Designing a minibinder against a bacterial aldolase

The target is 2-keto-3-deoxy-6-phospho-gluconate aldolase from Bacillota, possibly one domain of it: MDSETARHAILHGAQFIIAPNYNEGVAKICNRYQIPYAPGCTSLTEAVDALSLGATFIKAFPISDFYGPKLVKVFKTPIPDMPVLASGGINIENLHIWLENGVDVCGFGGLLTKGSVEDIAKNANKIREIIKNIRKI

The starting binder has 91 residues: RVVVESYDDGVRVLAIRDGDGVSGLFVANADPDDPDLLRRVEFFFSRIVEAYAKPGSETVERRSSEPDPNVTIREYEVDPDRVPGVEVHDN

Here is the predicted structure of the unmutated complex.
């Protein structure tokens, strides 16, 4: 994702941008047009730069799967107020790990939408229970 | 449909429903006493609504769900003519 691609998307009606990478030009264009921007950042320097330019969240996108949910805690230890969004690879089994490491917003796909109506409702109830348990700490 | 649930304990949920399934789900674990995080979540969710919702289709319900926190539910019809240019490069 670069600034020309982001500008083109915004001019054609994009209402938010979530990207696996950080680009300074994208942050500036999103801030100018009041579009939420959530770049993937794997260093504190990238995250601080993105927030300074008006990014709405920092996306905890793991490079090569080595960083996972721990990246959130690494960023949140020196900057507890950092707004962190995670999507991709989140499910019922690992959600508690993401929340324990301090994630603020989770995006979910596919697995919550498959199965019977009872299975889907069961997953939604589990998510609220997991949040309740985290908040007790 | 797009459904946005705002719980009094700060939890926010946005679901994009298509028939009997969910094509997208965002859950925010926000502290009700953290106005900056809530503002960012509400900004983000409002733009998702703008991307999908038919203008004027909002319905609002306040629900009591003891022992769980009270919730405000906003529901929107999906506008088939609004094709959002959503940029997601996760997978």
């Amino acid at each position: 994702m670069d600034s020309e691609t982001a500008r083109h998307a915004i001019l054609h009606g994009a209402q938010f941008i979530i990207a696996p990478n950080y680009n300074e030009g994208v942050a500036k264009i999103c801030n100018r047009y009041q579009i939420p921007y959530a770049p993937g950042c794997t260093s504190l320097t990238e995250a601080v730069d993105a927030l300074s330019l008006g990014a709405t969240f920092i996306k905890a996108f793991p490079i090569s799967d080595f960083y996972g949910p721990k990246l959130v805690k690494v960023f949140k230890t020196p900057i507890p107020d950092m707004p962190v969004l995670a999507s991709g690879g989140i499910n019922i089994e690992n959600l508690h790990i993401w929340l324990e490491n301090g994630v603020d917003v989770c995006g979910f796909g596919g697995l919550l939408t498959k199965g019977s109506v009872e299975d889907i409702a069961k997953n939604a109830n589990k998510i609220r229970e997991i949040i309740k348990n985290i908040r007790k700490i | 449909r797009v459904v946005v649930e705002s719980y009094d304990d700060g939890v926010r949920v946005l679901a994009i429903r298509d028939g009997d399934g969910v094509s997208g789900l965002f859950v925010a674990n926000a502290d009700p006493d953290d106005p900056d995080l809530l503002r960012r979540v509400e900004f983000f969710f409002s733009r998702i609504v703008e991307a999908y919702a038919k203008p004027g289709s909002e319905t609002v319900e306040r629900r009591s769900s003891e022992p769980d926190p009270n919730v405000t539910i906003r529901e929107y019809e999906v506008d088939p003519d609004r094709v959002p240019g959503v940029e997601v490069h996760d997978n």

The site has several parts. The binder's third strand pairs with the target strand at Cys106 to Phe108, beside a target helix bearing Arg128, Ile131, Lys132 and Arg135. The binder's first helix covers target Phe16, Pro36 and Phe57, and its tail runs near target Ile17. Every structure here is computed, and each statement about binding comes from a prediction, not a measurement.

1. With glutamine in place of Tyr7 and leucine in place of Arg47, the binder is predicted to bind far more weakly than the start. Tyr7, in the first strand, lies against target Arg128, a contact glutamine loses. Arg47, in the helix, hydrogen-bonds to target Gln15 and the Gln34 backbone; leucine has no polar tip and keeps only target Pro36. The pose also shifts, and both swaps are dropped.

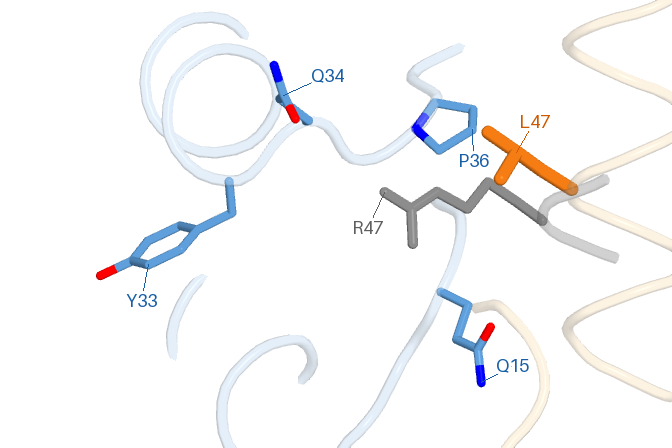
Leucine in place of Arg47 near target Gln15, Gln34 and Pro36, with the old side chain gray, the new one orange and target residues blue. Throughout, dashed lines are the polar contacts of just the one model drawn; the text counts only contacts that most of the models share.

2. Isoleucine in place of Val11 and glutamate in place of Asp31 give higher predicted affinity. In the second strand, the larger isoleucine keeps target Ile131 and also reaches Arg135. In a loop, glutamate forms a salt bridge with target Arg135, where the shorter aspartate had no lasting contact. Extra reach may help at either position. Both swaps carry forward into the best design so far.

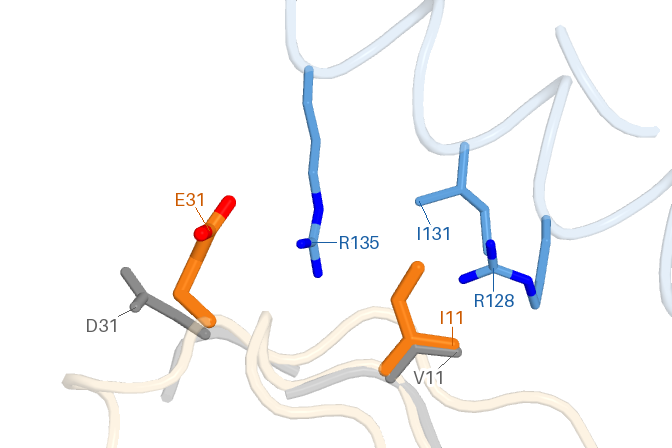
Isoleucine in place of Val11 and glutamate in place of Asp31, with target Arg128, Ile131 and Arg135.

3. Next come phenylalanine in place of Val22 and glutamate in place of Asp68, and the modelled interface improves. Val22 only grazes the target, and phenylalanine finds no regular partner. Glu68, in a loop, keeps the salt bridge to target Lys132 and adds one to Arg128, though it remains near the like-charged Glu129. That bridge is a plausible cause, but binder Arg1 also gains contacts with target Val117 and Glu118. Both swaps are kept, making this the best design so far.

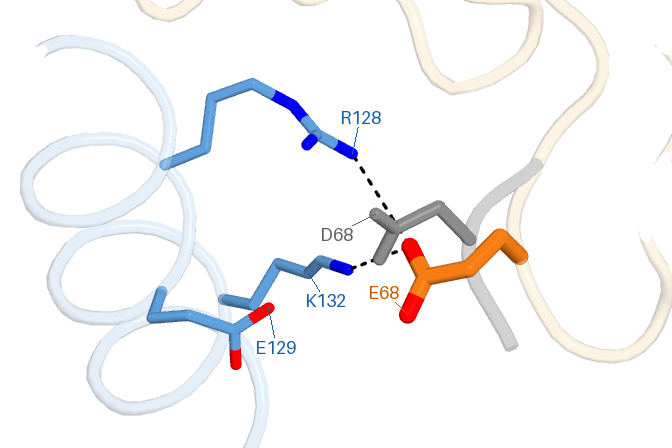
Glutamate in place of Asp68, with target Arg128, Glu129 and Lys132.

4. Leucine in place of Glu5, with arginine in place of Phe43, is predicted to be harmless. Leu5 gains only a glancing contact with the target helix. Phe43, in the binder's helix, rests on target Gln34, Ile35 and Pro36; arginine still covers Pro36 and hydrogen-bonds to the Gln34 backbone. An aromatic ring seems dispensable here, but with no clear gain neither swap is kept.

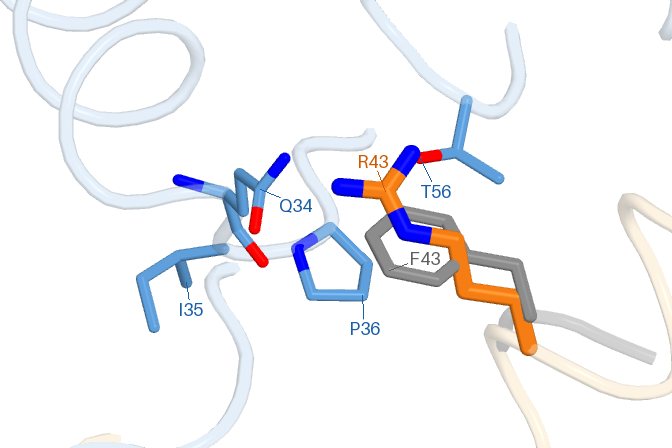
Arginine in place of Phe43, with target Gln34, Ile35 and Pro36.

5. A design with valine in place of Ile16 and proline in place of Asn29 scores below the best design so far. Ile16 had little contact to lose. Asn29, just past the third strand, touches target Leu99 and Ile131, hydrogen-bonds to Arg135 and pairs with the Asp104 backbone. Proline, which lacks a backbone NH, trades all this for contact with target Ile137, making it the likelier cause.

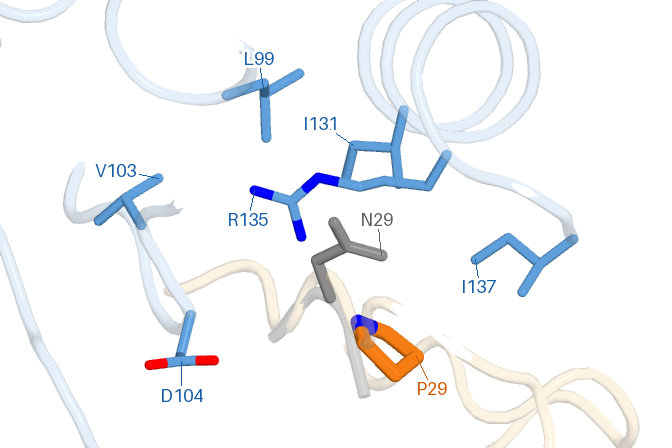
Proline in place of Asn29, with target Leu99, Asp104, Arg135 and Ile137.

6. Phenylalanine in place of Gly24, together with proline in place of Asn29, is predicted to be very harmful. This time proline keeps target Leu99 and Ile131 and bonds to Arg135 through the backbone, but the pairing with Asp104 is again lost. Phe24 only brushes target Phe108. Its bulk may disturb the third strand, though the contacts do not explain the larger drop.

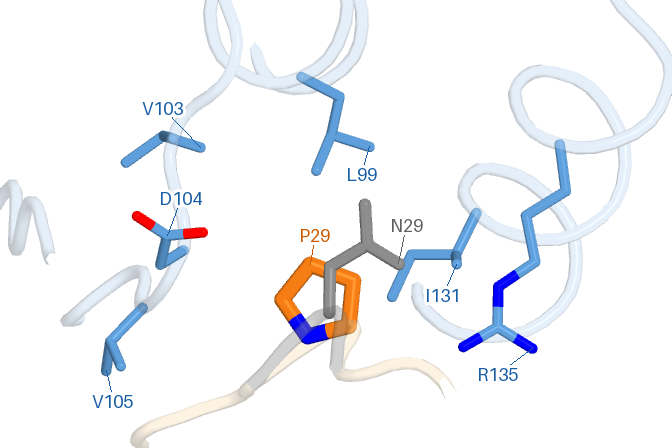
Proline in place of Asn29, with target Leu99, Asp104, Ile131 and Arg135.

7. Predicted affinity is much lower with valine in place of Leu25 and histidine in place of Phe26, both in the third strand. Valine keeps the backbone pairing with target Phe108 and picks up Leu112, but loses Ile120 and Ala124. Histidine lies over target Gly107, as phenylalanine did, but is more polar. Either swap could weaken this nonpolar seam.

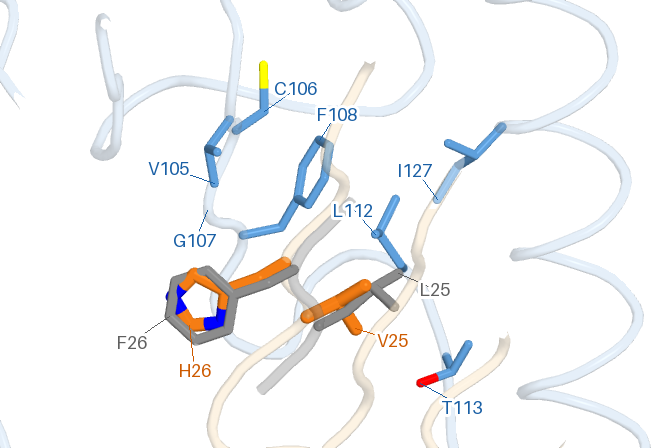
Valine in place of Leu25 and histidine in place of Phe26, with target Gly107, Phe108 and Leu112.

8. With leucine in place of Arg40 and alanine in place of Phe43, the modelled interface deteriorates. From the helix, Arg40 lies along target Phe57 and Pro83 while hydrogen-bonding to the backbone of Ala55 and Thr56. Leucine retains only the Phe57 and Pro83 contacts, and alanine is too short to reach the target. Both losses may count.

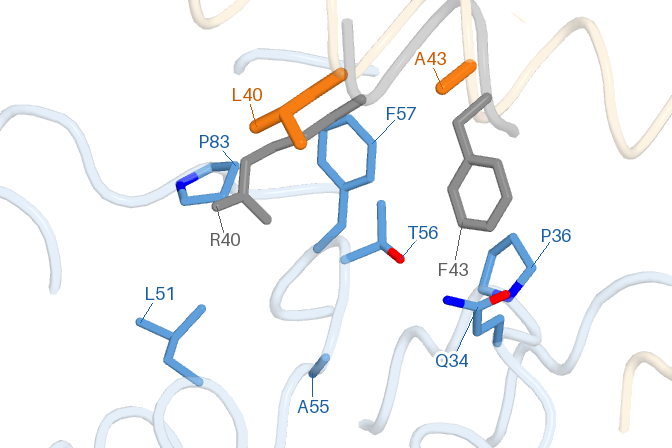
Leucine in place of Arg40 and alanine in place of Phe43, with target Pro36, Ala55, Thr56 and Phe57.

9. Phenylalanine in place of Arg40 and glycine in place of Val86 give a binder predicted to bind more weakly. The ring covers the same target surface as arginine but, like leucine, loses the hydrogen bonds, hinting that the polar tip matters. Flexible glycine also loses the last strand's backbone pairing with target Phe16 and Ile18, an equally reasonable cause.

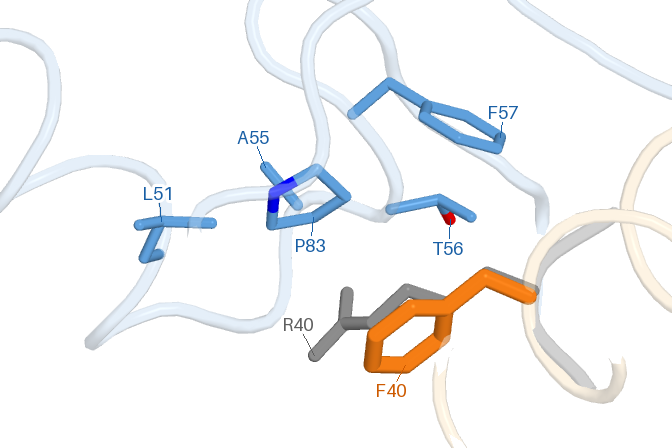
Phenylalanine in place of Arg40, with target Ala55, Thr56, Phe57 and Pro83.

10. Glutamine in place of Ile11, with arginine in place of Pro69, scores far below the best design so far. Ile11 sits against target Ile131 and the long side chains of Arg128 and Arg135. Glutamine gains a hydrogen bond to the Ile131 backbone but loses Arg128, and its amide may suit this pocket poorly. Arg69 replaces a faint loop contact by lying against target Lys132, bringing positive charge to an already positive surface.

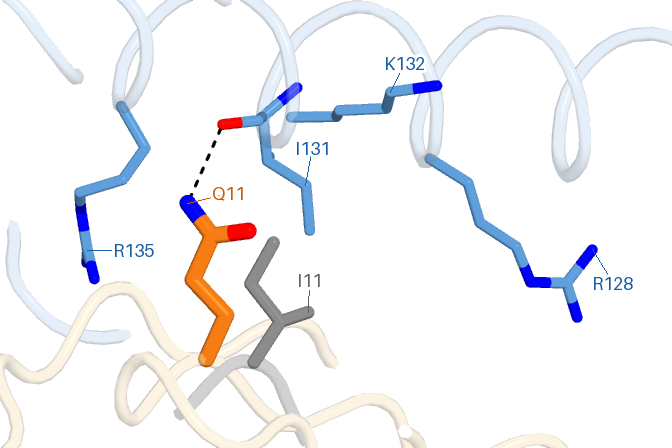
Glutamine in place of Ile11, with target Arg128, Ile131 and Arg135.

11. Valine in place of Leu25 and tyrosine in place of Asn29 make predicted affinity much lower. Valine again falls short of target Ile120 and Ala124, suggesting that leucine's length is useful. Tyrosine preserves the pairing with target Asp104 and touches Ile131, Arg135 and Ile137, but gives up Leu99 and the hydrogen bond to Arg135.

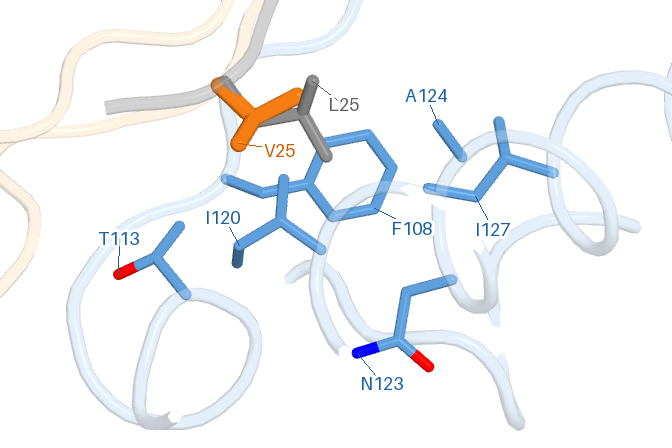
Valine in place of Leu25, with target Phe108, Ile120 and Ala124.

12. The modelled interface deteriorates sharply with phenylalanine in place of Ser23 and valine in place of Leu37. Ser23, in the third strand, hydrogen-bonds to target Thr113; phenylalanine cannot, and leans on Lys114 instead. In the helix, Val37 touches target Asp104 just as leucine did, so position 23 is the stronger suspect.

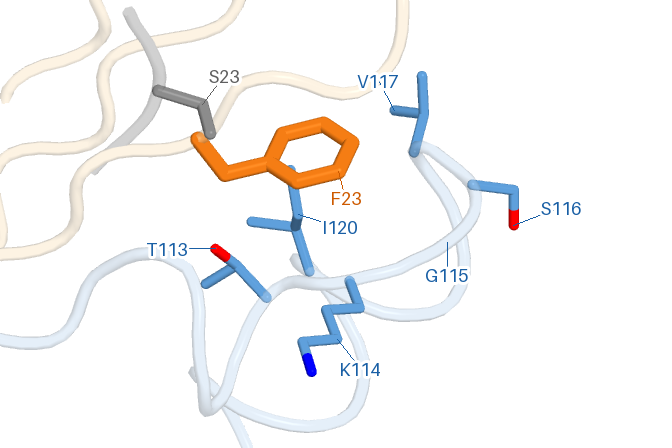
Phenylalanine in place of Ser23, with target Thr113 and Lys114.

13. Isoleucine in place of Pro84 and alanine in place of Glu87 are predicted to be harmful together. Where proline hardly meets the target, Ile84 gains backbone pairing with Gln15. Alanine, in the last strand, loses most of glutamate's contact with target Ile18. That loss, or the removal of proline's rigidity from the loop, may outweigh the new pairing.

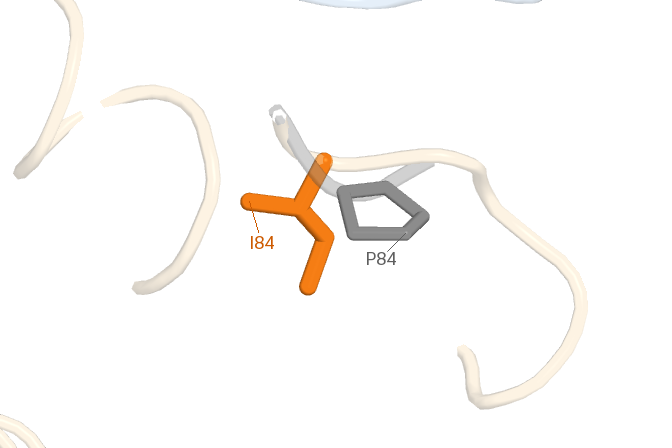
Isoleucine in place of Pro84, with no target residue near enough to be drawn.

14. Arginine in place of Glu31 and isoleucine in place of Phe43 leave predicted affinity about level. Arg31 exchanges the salt bridge with target Arg135 for a like-charge contact, and Ile43 only skims target Pro36 and Thr56. Binder Asp9 gains a bridge to target Arg135, which may compensate. Neither Glu31 nor Phe43 appears essential, but the best design so far stands.

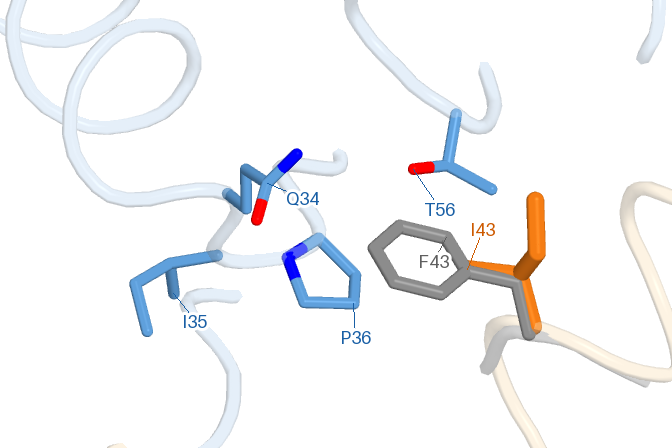
Isoleucine in place of Phe43, with target Gln34, Pro36 and Thr56.

15. With glutamine in place of Tyr7 and isoleucine in place of Val27, the binder is predicted to bind more weakly. Ile27 keeps valine's pairing with target Cys106 and its contacts with Phe108 and Ile127, and now lies closer against Cys106. Glutamine loses target Arg128, as in step 1, so the missing tyrosine ring is the more evident explanation.

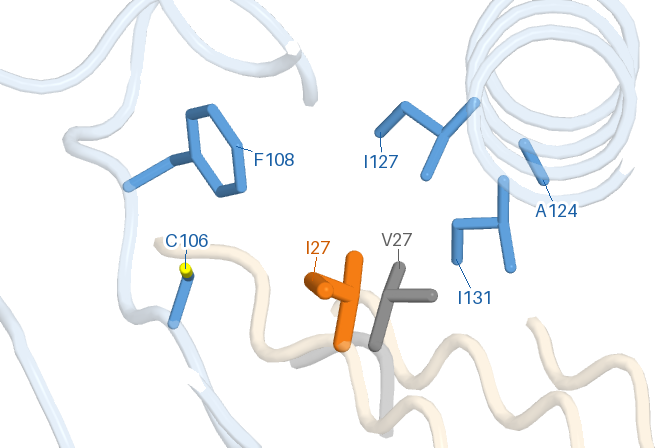
Isoleucine in place of Val27, with target Cys106, Phe108 and Ile127.

16. A design with threonine in place of Ser23 and asparagine in place of His89 scores below the best design so far. In the tail, Asn89 turns a marginal contact into hydrogen bonds with target Lys59 and Ser87. Threonine, despite its hydroxyl, loses the bond to target Thr113, perhaps because its extra methyl group alters the fit.

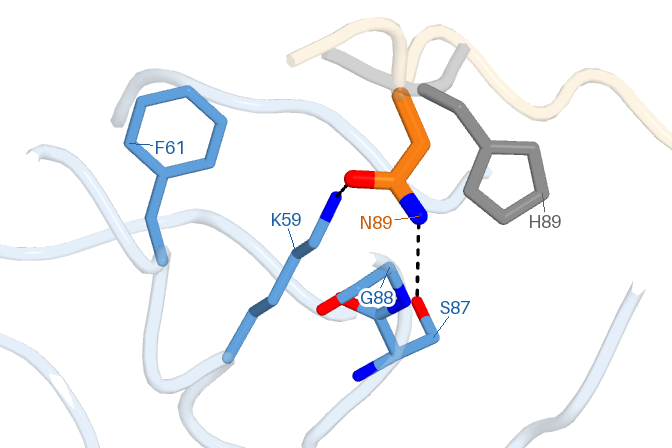
Asparagine in place of His89, with target Lys59 and Ser87.

17. Glutamate in place of Val27, with phenylalanine in place of Ile48, is predicted to be strongly harmful. Glu27 keeps the backbone pairing but leaves target Phe108 and sits between Ile127 and Ile131. Placing a charge among nonpolar groups is probably costly. Phe48, in the helix, touches target Phe16 as isoleucine did, though its bulk could contribute.

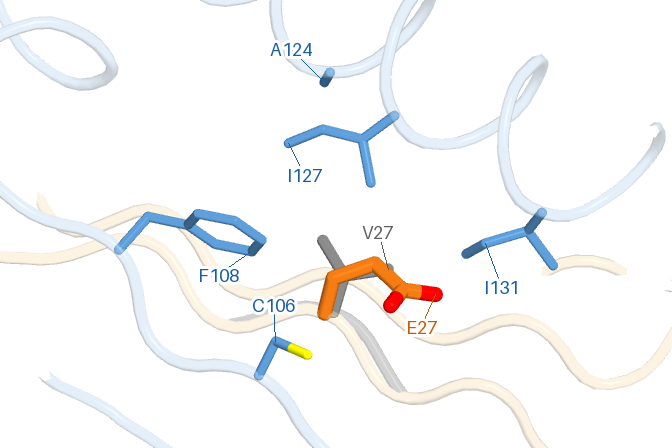
Glutamate in place of Val27, with target Cys106, Phe108, Ile127 and Ile131.

18. Valine in place of Ile11 and alanine in place of Ser23 give much lower predicted affinity. Valine still meets target Arg128 and Ile131 but no longer reaches Arg135, undoing the contact gained in step 2. Alanine has no hydroxyl for target Thr113. Both losses echo earlier steps, and their effects cannot be separated.

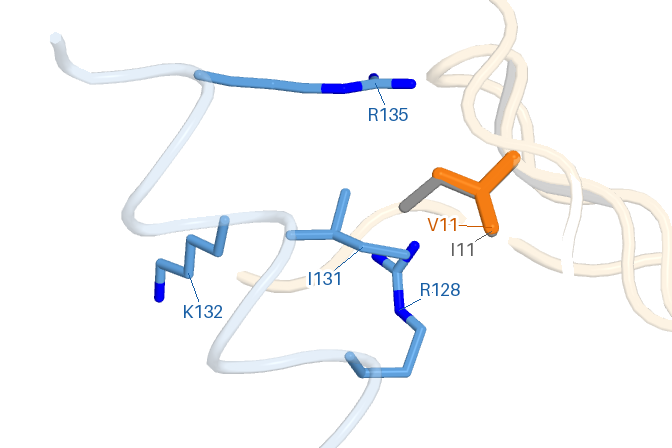
Valine in place of Ile11, with target Arg128, Ile131 and Arg135.

The best design overall comes from step 3 and carries Ile11, Phe22, Glu31 and Glu68. Its modelled interface is confident, and it is predicted to bind far more tightly than the start: RVVVESYDDGIRVLAIRDGDGFSGLFVANAEPDDPDLLRRVEFFFSRIVEAYAKPGSETVERRSSEPEPNVTIREYEVDPDRVPGVEVHDN

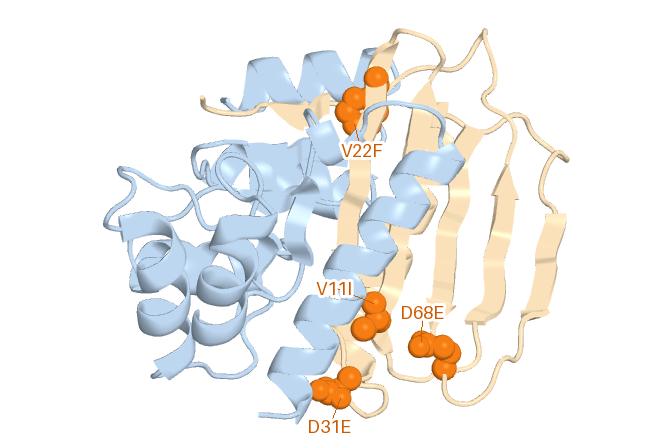
The final complex, with the target pale blue, the binder pale orange and side chains that differ from the start as orange spheres.

What does this target want? Because swaps come in pairs, preferences at single positions are inferences. Along the third strand, the predictions favor backbone pairing with target Asp104, Cys106 and Phe108, supported by nonpolar Leu25, Phe26 and Val27 and flanked by the hydrogen bonds of Ser23 and Asn29. Against the target's positive helix, they favor binder Tyr7, isoleucine at 11 and glutamate at 68, while position 31 appears more tolerant.

In the binder's helix, the predictions favor Arg40 and Arg47, which combine surface contact with hydrogen bonds to the target backbone. Position 43 accepts arginine or isoleucine. Binder Phe44 sits in a nonpolar patch around target Phe16 and Phe57 but is never varied. In the tail, Val86 and Glu87 are favored over glycine and alanine.

The predictions argue against replacing Ser23 or Asn29, shortening Leu25, putting glutamine at 7 or 11, and placing a charge at 27. A new hydrogen bond is no guarantee of higher predicted affinity when an existing contact is lost along with it.